The target is a DUF3263 domain-containing protein from Rhodococcus, possibly just one domain of it.

Target sequence: MTEKLGDALIDFALRWAPFGGPNDDDLLVEFGMTSRTYYNRLARALRVRPPAEVGEDIHRALLALCYRPHTTSYESEPSHMT

Starting nanobody (VHH), numbered sequentially along the chain: QVQLQESGGGLVQAGGSLRLSCAASGSISNILFMGWYRQAPGKEREFVATIYTNGVTLYADSVKGRFTISRDNAKNTVYLQMNSLKPEDTAVYYCAVGLTGTSRGYGIETYWGQGTQVTVSS

Folding the sequences together gives this model.
Amino acid sequence: MTEKLGDALIDFALRWAPFGGPNDDDLLVEFGMTSRTYYNRLARALRVRPPAEVGEDIHRALLALCYRPHTTSYESEPSHMT
Amino acid sequence: QVQLQESGGGLVQAGGSLRLSCAASGSISNILFMGWYRQAPGKEREFVATIYTNGVTLYADSVKGRFTISRDNAKNTVYLQMNSLKPEDTAVYYCAVGLTGTSRGYGIETYWGQGTQVTVSS
């Protein structure tokens, strides 16, 4: 009955990966962190673990979550006016 | 390109058991995880359980010790064994499948089933 990988940041990311990662409210409640702080710490945690310990596909997917392409909350920015 | 077929829902008395199944088909070359979520009337969709390709399983606290997720890799099928069912487990249960791939920078595409009703009477 394997419930965790033993790192709270990684395990939480696995729980929320189906939705594209945890949102700001979930991170504040669970860790008292901003999204920026969480993903920076998650990326560091992933980089110090061998991919084989996490699973290579999982390791790659979680790192991609931390460094996903530029996403802006500026829905009213010029891109909306194009 | 991904089709999910859920089955195994139904009506059961409190304390009973059900086993849900979800078979994935179509363009499913790189499954990262399969899992179950549920939504009760008037509530938000809630995480239940997932199983990742490395064998890691995750459970919501409300179902730990009562529900067991498992996977048949040959059939691309995920199961949820639900024991000691309670009225609060009543919900529509949705299968989820996540694929790794070349999606735009996120690396994961999630597909959802139609849902299967589980009703637990007291």
């Amino acid at each position: 009955m394997t419930e965790k990988l033993g790192d709270a940041l990684i395990d939480f990311a696995l729980r929320w990966a189906p939705f594209g990662g945890p949102n700001d409210d979930d991170l504040l409640v669970e860790f008292g962190m901003t999204s920026r702080t969480y993903y920076n710490r998650l990326a560091r945690a992933l980089r110090v673990r061998p991919p084989a310990e996490v699973g290579e596909d999982i390791h790659r997917a979680l790192l991609a979550l931390c460094y996903r392409p530029h996403t802006t909350s500026y829905e009213s920015e010029p891109s909306h006016m194009t | 390109q991904v089709q999910l077929q859920e089955s195994g829902g139904g009506l059961v008395q409190a304390g009973g058991s059900l086993r849900l199944s979800c078979a994935a088909s179509g363009s499913i070359s790189n499954i990262l995880f399969m899992g179950w979520y549920r939504q009760a009337p008037g509530k938000e969709r809630e995480f239940v359980a997932t199983i990742y390709t490395n064998g890691v399983t995750l459970y919501a606290d409300s179902v730990k010790g009562r529900f067991t997720i498992s996977r048949d890799n040959a059939k691309n099928t995920v199961y949820l064994q639900m024991n000691s069912l309670k009225p609060e487990d009543t919900a529509v249960y949705y299968c989820a499948v996540g694929l790794t791939g070349t999606s735009r920078g996120y690396g994961i595409e999630t597909y959802w089933g139609q849902g299967t009703q589980v009703t637990v009477s007291s």

All structures and binding effects described here come from computation, and none is an experimental measurement.

Y106G, in the binder's CDR3, leaves computed binding about where it was. The tyrosine rests against the target's R68, whereas glycine only grazes the target's A64. Since a whole aromatic ring can go at no evident cost, that contact probably contributes little. The starting design remains the parent, the best design so far and the one from which the next candidate is made.

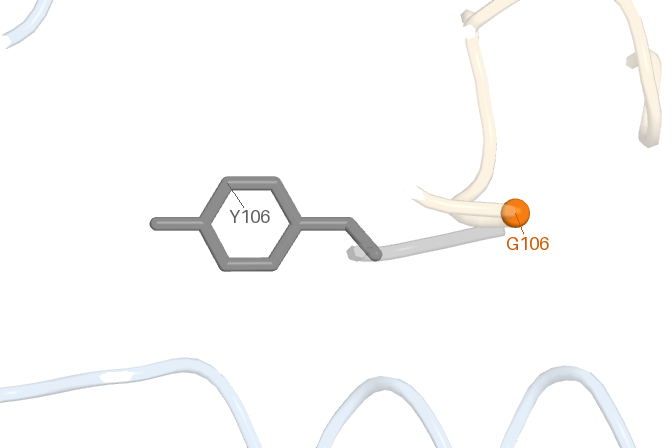
Y106G, with the old binder laid onto the new pose and no target residue near enough to draw; close-ups show old side chains in gray, new ones in orange and target residues in blue. In every panel, a dashed line is a polar contact in that particular model; only those that persist from model to model count as bonds in the text.

V56I, in CDR2, makes no appreciable difference in silico. Valine just brushes the target's L14, while the longer isoleucine lies against its T2, L5 and L14. The binder's K64 also comes near the target's K4, a pairing of like charges that might offset the extra packing. The mutation is not kept.

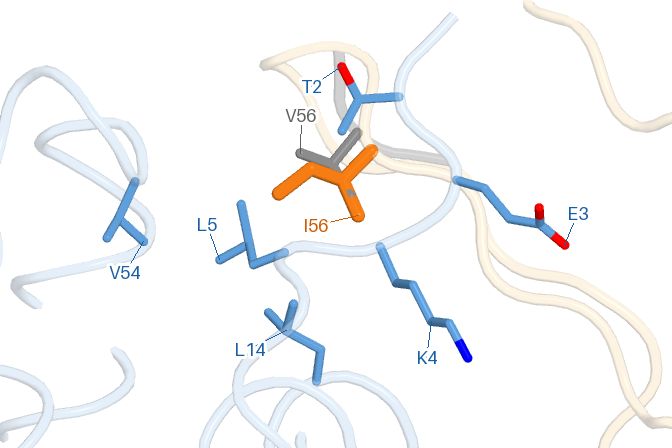
V56I beside the target's T2, E3, K4, L5, L14 and V54.

G107Q is predicted to boost binding. This CDR3 glycine has no lasting contact with the target, and glutamine only skims the target's R68. Next door, the binder's Y106 now lies against the target's R60, and the two lysines again approach each other. The direct contact seems too light to explain the gain, so replacing a flexible glycine may instead help settle the loop. This candidate becomes the parent.

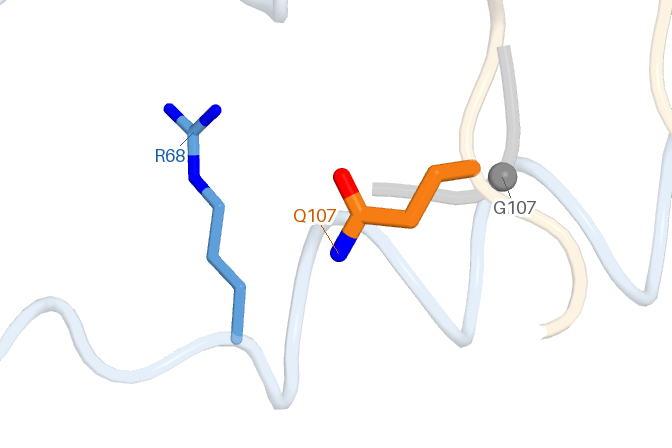
G107Q with the target's R68.

On this new parent, V56I has essentially no effect on computed binding. Valine here already touches the target's L5, and isoleucine adds L14. The binder's L58 also meets the target's R15, and the binder's Y106 forms a hydrogen bond to the target's R60. These additions bring no net benefit, and the parent stands.

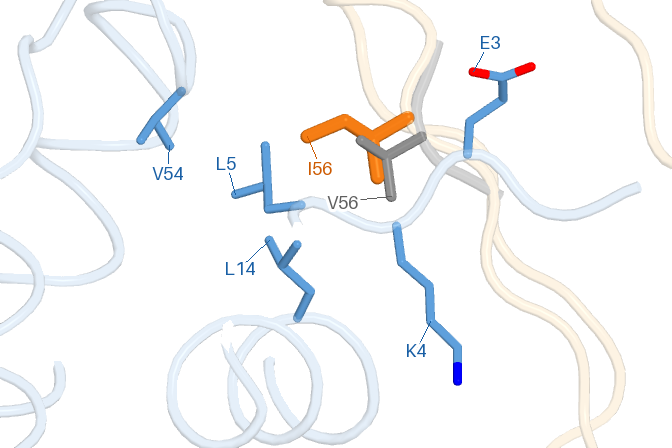
V56I among the target's E3, K4, L5, L14 and V54.

I108E, in CDR3, is expected to hurt binding. Isoleucine sits against the target's A61, a small nonpolar contact, and with glutamate the model cannot place the binder reliably. A likely reason is that a carboxylate must give up water to occupy this spot, and an alanine offers it nothing in return. Isoleucine stays.

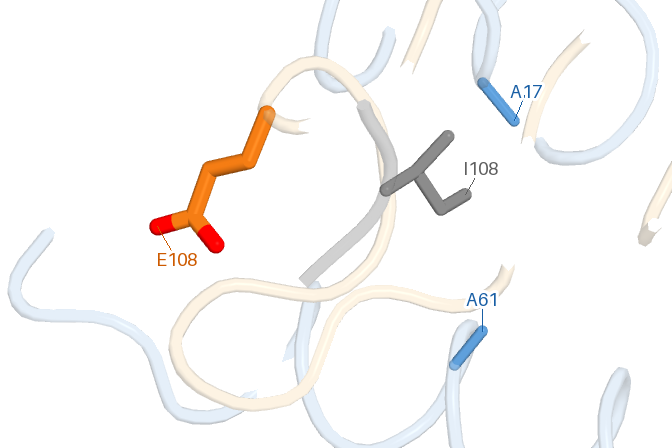
I108E laid onto the earlier design's pose, with the target's A17 and A61.

The CDR2 candidate T57I performs on a par with the parent in silico. Threonine has only glancing contact with the target's E3 and K4. Isoleucine settles against the target's T2, and the binder's L58 picks up the target's R15. Packing on the very start of the target chain appears to be worth little, and the mutation is dropped.

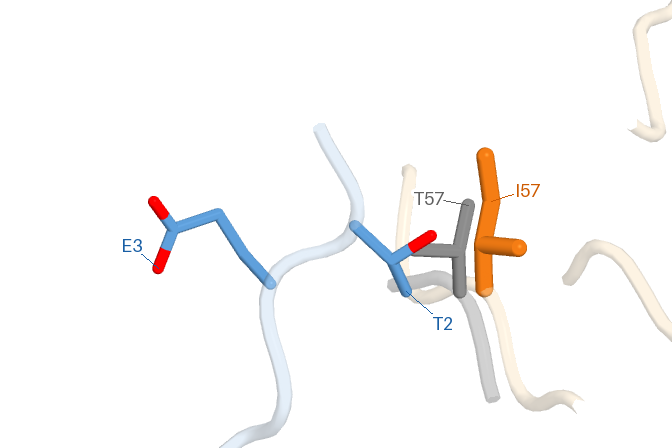
T57I near the target's T2 and E3.

With T57A, predicted binding again holds steady. In place of threonine's faint contacts, the alanine's backbone makes a hydrogen bond to the backbone of the target's T2, and the binder's Y37 makes one to the backbone of the target's R15. Polar, larger nonpolar and small residues all fare alike at binder position 57, which suggests that its side chain matters little. The parent is unchanged.

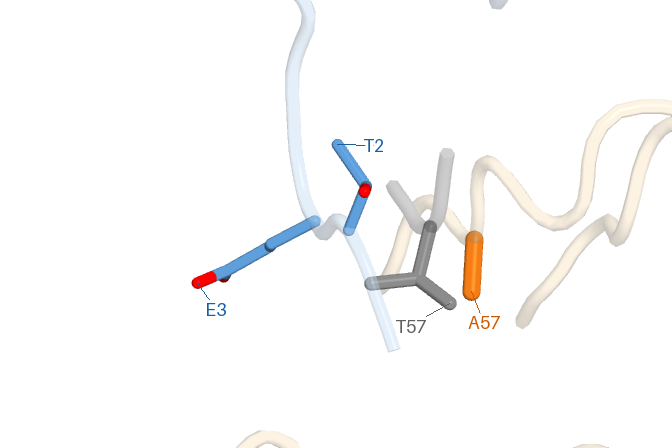
T57A near the target's T2 and E3.

Computed binding goes down sharply with Y52N. This CDR2 tyrosine donates or accepts a hydrogen bond at the backbone of the target's L14 and lays its ring against the target's L14 and I58. With asparagine, no dependable pose emerges. A short polar side chain presumably cannot cover these two hydrophobic residues as a broad ring does, and the tyrosine is retained.

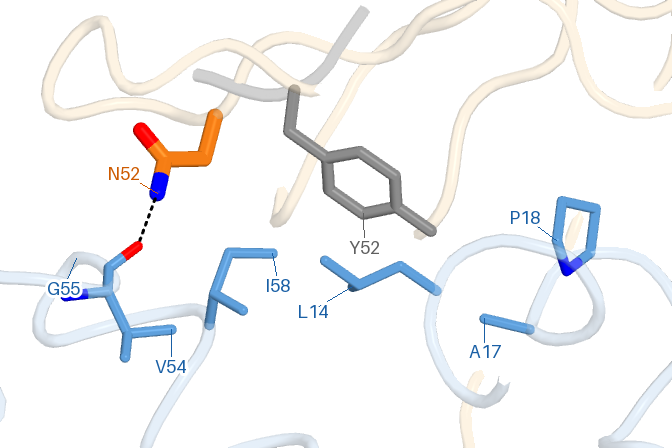
Y52N with the target's L14, A17, P18, V54, G55 and I58.

N54D, also in CDR2, is predicted to diminish binding greatly. The binder's asparagine forms a hydrogen bond to the backbone of the target's V54 and nestles against the target's V54 and I58. The aspartate version has no well-defined binding position. Although the two residues are almost the same shape, aspartate cannot normally donate a hydrogen bond, and it would bring a charge up to nonpolar side chains. Either could account for the loss, and asparagine stays.

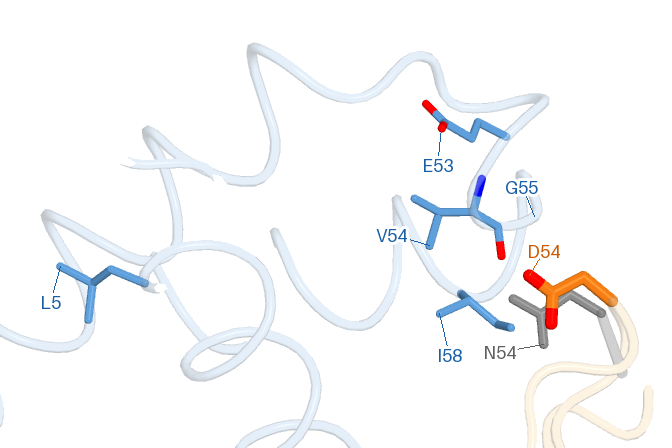
N54D with the target's L5, E53, V54, G55 and I58.

F33L, in CDR1, outperforms the parent in silico. Both side chains contact the target's P18, but with leucine the binder shifts its pose. Its framework Y37 gains a hydrogen bond to the backbone of the target's R15 and packs against the target's W16, while its R45 reaches the target's F19. Removing bulk may let the framework face sit more snugly on the target. F33L joins G107Q in the new parent.

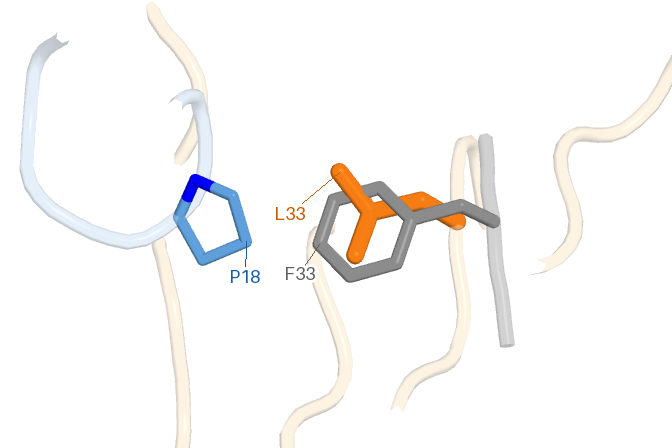
F33L against the target's P18.

L58F is expected to hurt binding badly. At this CDR2 position, phenylalanine touches the same target residues as leucine, D11 and L14. The losses lie elsewhere, as the binder's Y37, R45 and W112 come away from the target's W16, F19 and P18, respectively. The larger ring may act as a wedge that lifts the framework off the target, so leucine is kept.

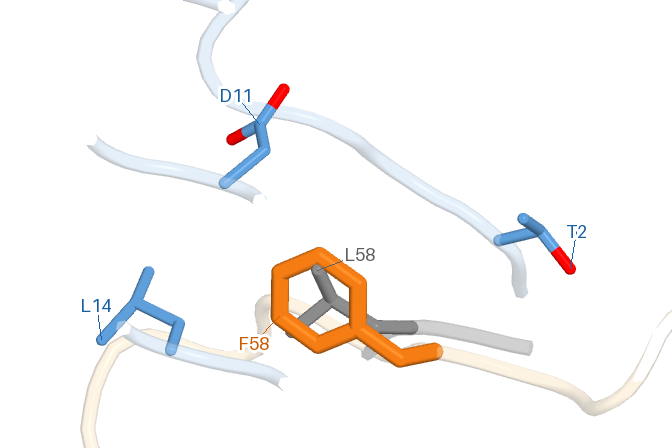
L58F with the target's T2, D11 and L14.

Y106D neither raises nor lowers computed binding appreciably. Aspartate keeps the tyrosine's contact with the target's R60 and adds a salt bridge to it. However, the binder's R104 moves near the like-charged R68 of the target, and the binder's Y37 loses the target's W16. These effects may cancel, or the salt bridge may simply gain little over solvation by water. The parent stays as it is.

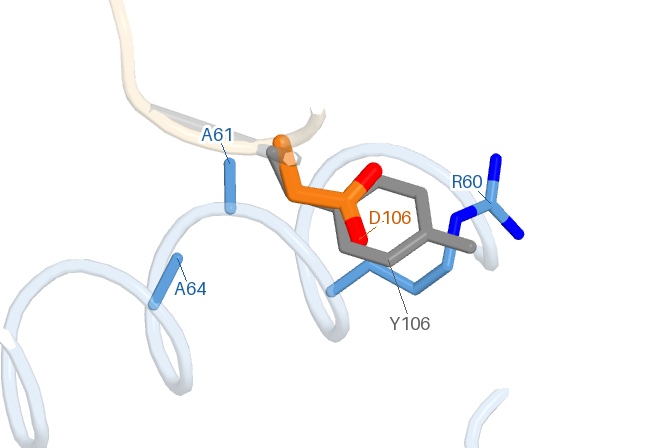
Y106D with the target's R60, A61 and A64.

Y52W comes out level with the parent in silico. Tryptophan lacks the tyrosine's hydrogen bond but still covers the target's L14 and I58, and it also reaches the target's A17. Elsewhere, the binder's Q39 gains packing and a hydrogen bond with the target's M81, its L58 meets the target's K4, and its L32 leaves the target's I58. The hydrogen bond thus seems dispensable when a large ring fills the site. Tyrosine remains in place.

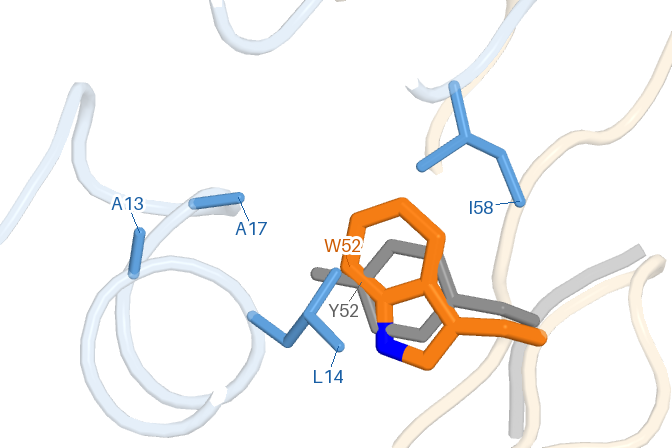
Y52W with the target's A13, L14, A17 and I58.

With I108Y, predicted binding falls steeply. The isoleucine's contact with the target's A61 gives way to a complex that the model cannot position with any certainty. Taken with the glutamate result, this suggests a tight nonpolar site that accepts neither a charge nor a bulky ring. The mutation is discarded.

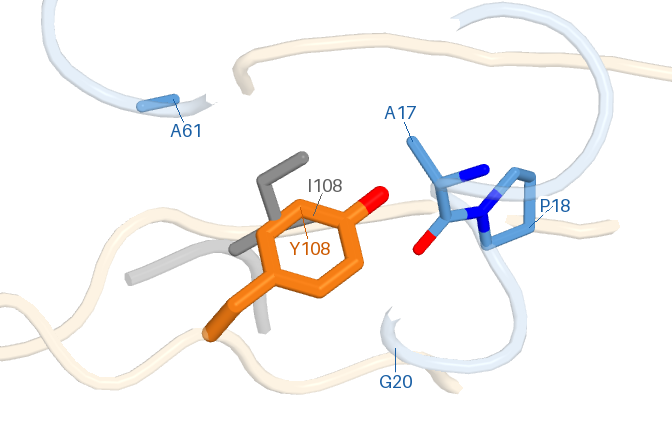
I108Y with the target's A17, P18, G20 and A61.

Computed binding goes up with T50I in CDR2. Threonine hardly reaches the target's L14, whereas isoleucine packs against the target's P18. The binder's W112 also picks up the target's E77. Both side chains branch at the beta carbon, but isoleucine is longer and has no hydroxyl, which plausibly suits the nonpolar face of the proline ring. T50I is carried forward with G107Q and F33L.

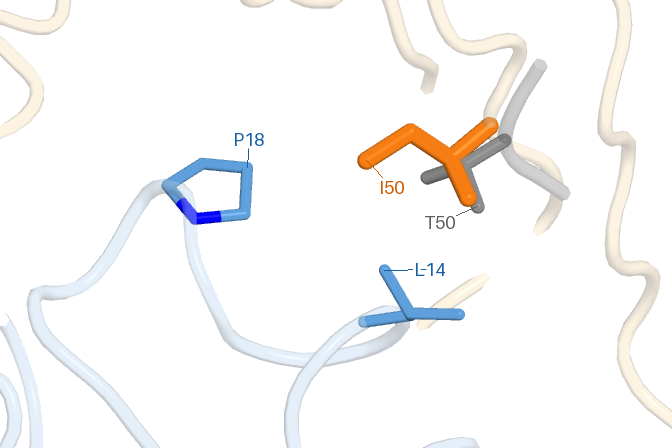
T50I with the target's L14 and P18.

V56I, made on this parent, is expected to help binding. Valine now has no persistent target contact, and isoleucine reaches the target's V54, while the binder's W112 lets go of the target's E77. In the two earlier attempts, isoleucine lay against the target's L5 and L14 and brought no gain. The intervening mutations may have repositioned it so that its extra carbon finds a more useful partner, a reason to retest neutral mutations after a pose changes. This candidate takes over as the parent.

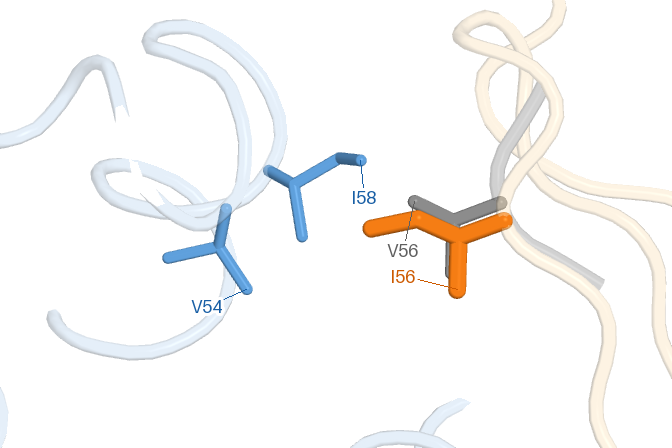
V56I with the target's V54 and I58.

Repeating Y106D yields no real change in predicted binding. Aspartate again preserves the contact with the target's R60 and forms a salt bridge there. The binder's Y94 also touches the target's P78, and its W112 touches the target's S76 and E77, with no net reward. Tyrosine, glycine and aspartate have all proved comparable at binder position 106, so it appears tolerant. The parent keeps its tyrosine.

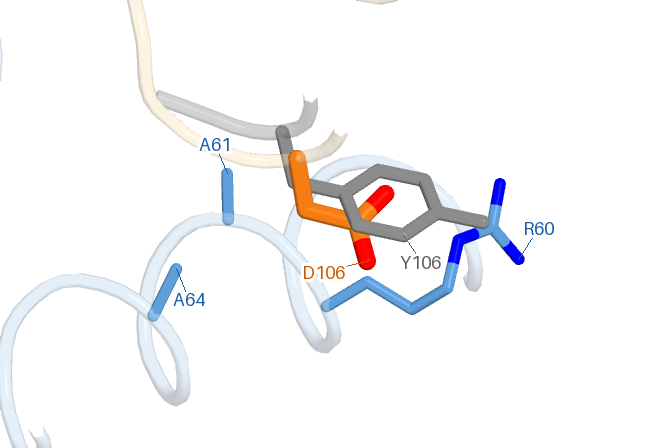
Y106D beside the target's R60, A61 and A64.

Y52H underperforms by a wide margin in silico. Histidine still contacts the target's L14 and I58, but the hydrogen bond disappears and the pose shifts. The binder's Y37 and F47 both lose the target's W16, and its I56 loses the target's V54. Since tryptophan manages without that hydrogen bond, histidine's smaller, more polar ring is the likelier problem, consistent with the asparagine result. The mutation is not adopted.

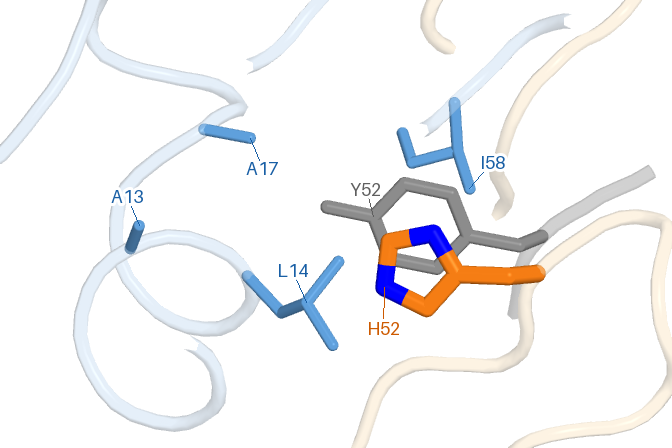
Y52H with the target's A13, L14, A17 and I58.

L33T leaves computed binding much the same. Leucine sits firmly on the target's P18, while threonine only brushes it. This fits the idea that the earlier gain at binder position 33 comes more from shedding phenylalanine's bulk than from leucine's own contact. Leucine is retained.

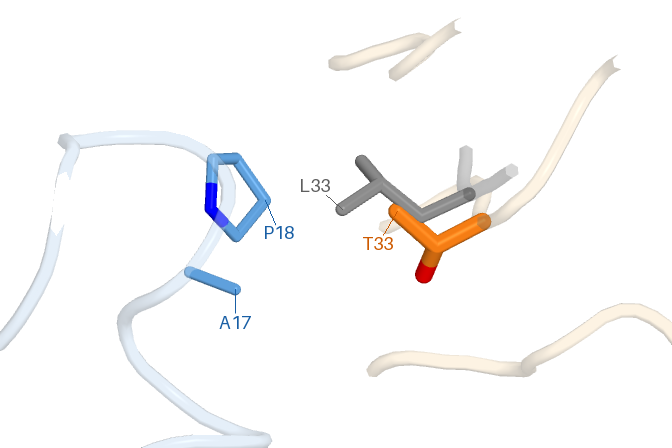
L33T with the target's A17 and P18.

The best design overall carries F33L+T50I+V56I+G107Q. It far outperforms the starting nanobody in silico, and its interface is modelled with confidence.

Final sequence: QVQLQESGGGLVQAGGSLRLSCAASGSISNILLMGWYRQAPGKEREFVAIIYTNGITLYADSVKGRFTISRDNAKNTVYLQMNSLKPEDTAVYYCAVGLTGTSRGYQIETYWGQGTQVTVSS

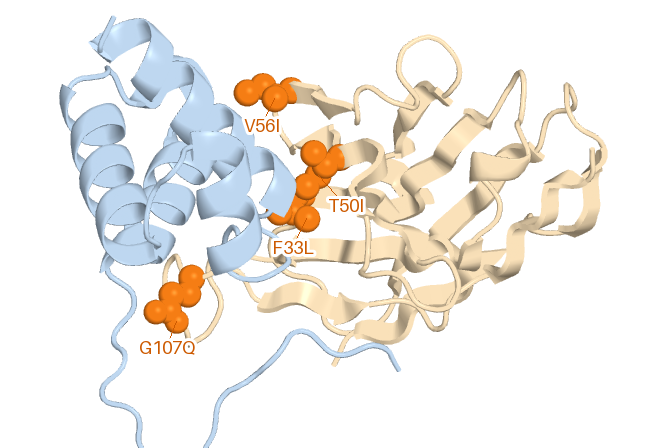
The final complex, with the target in pale blue, the binder in pale orange and the side chains that differ from the start as orange spheres.

The predictions favor a binder that closely covers the target's largely nonpolar surface from L14 to F19, together with its V54, I58 and A61. The target's P18 is a hub, contacted by the binder's L33, Y37, I50, T110 and W112. The binder's framework takes a real share, with Y37, R45, F47 and W112 collectively covering the target's R15, W16 and F19. Hydrogen bonds run to the target's backbone, from binder residues Y52, Y37, T110 and N54 to target residues L14, R15, P18 and V54, respectively.

On the binder, the predictions call for a large aromatic, tyrosine or tryptophan, at position 52 and for asparagine over aspartate at 54. They prefer medium-sized aliphatic side chains at the packing sites: isoleucine at 50 and 108, leucine at 58, and isoleucine at 56 when it can reach the target's V54. Position 33 does best with something smaller than phenylalanine, and 107 with glutamine over glycine, while 57 and 106 accept every replacement tried.

The changes to avoid, by these predictions, are smaller polar residues at binder position 52, negative charge at 54 or 108, and bulky rings at 58 or 108. Extra contacts with the ends of the target chain, or a salt bridge to its R60, offer no clear computed benefit on their own.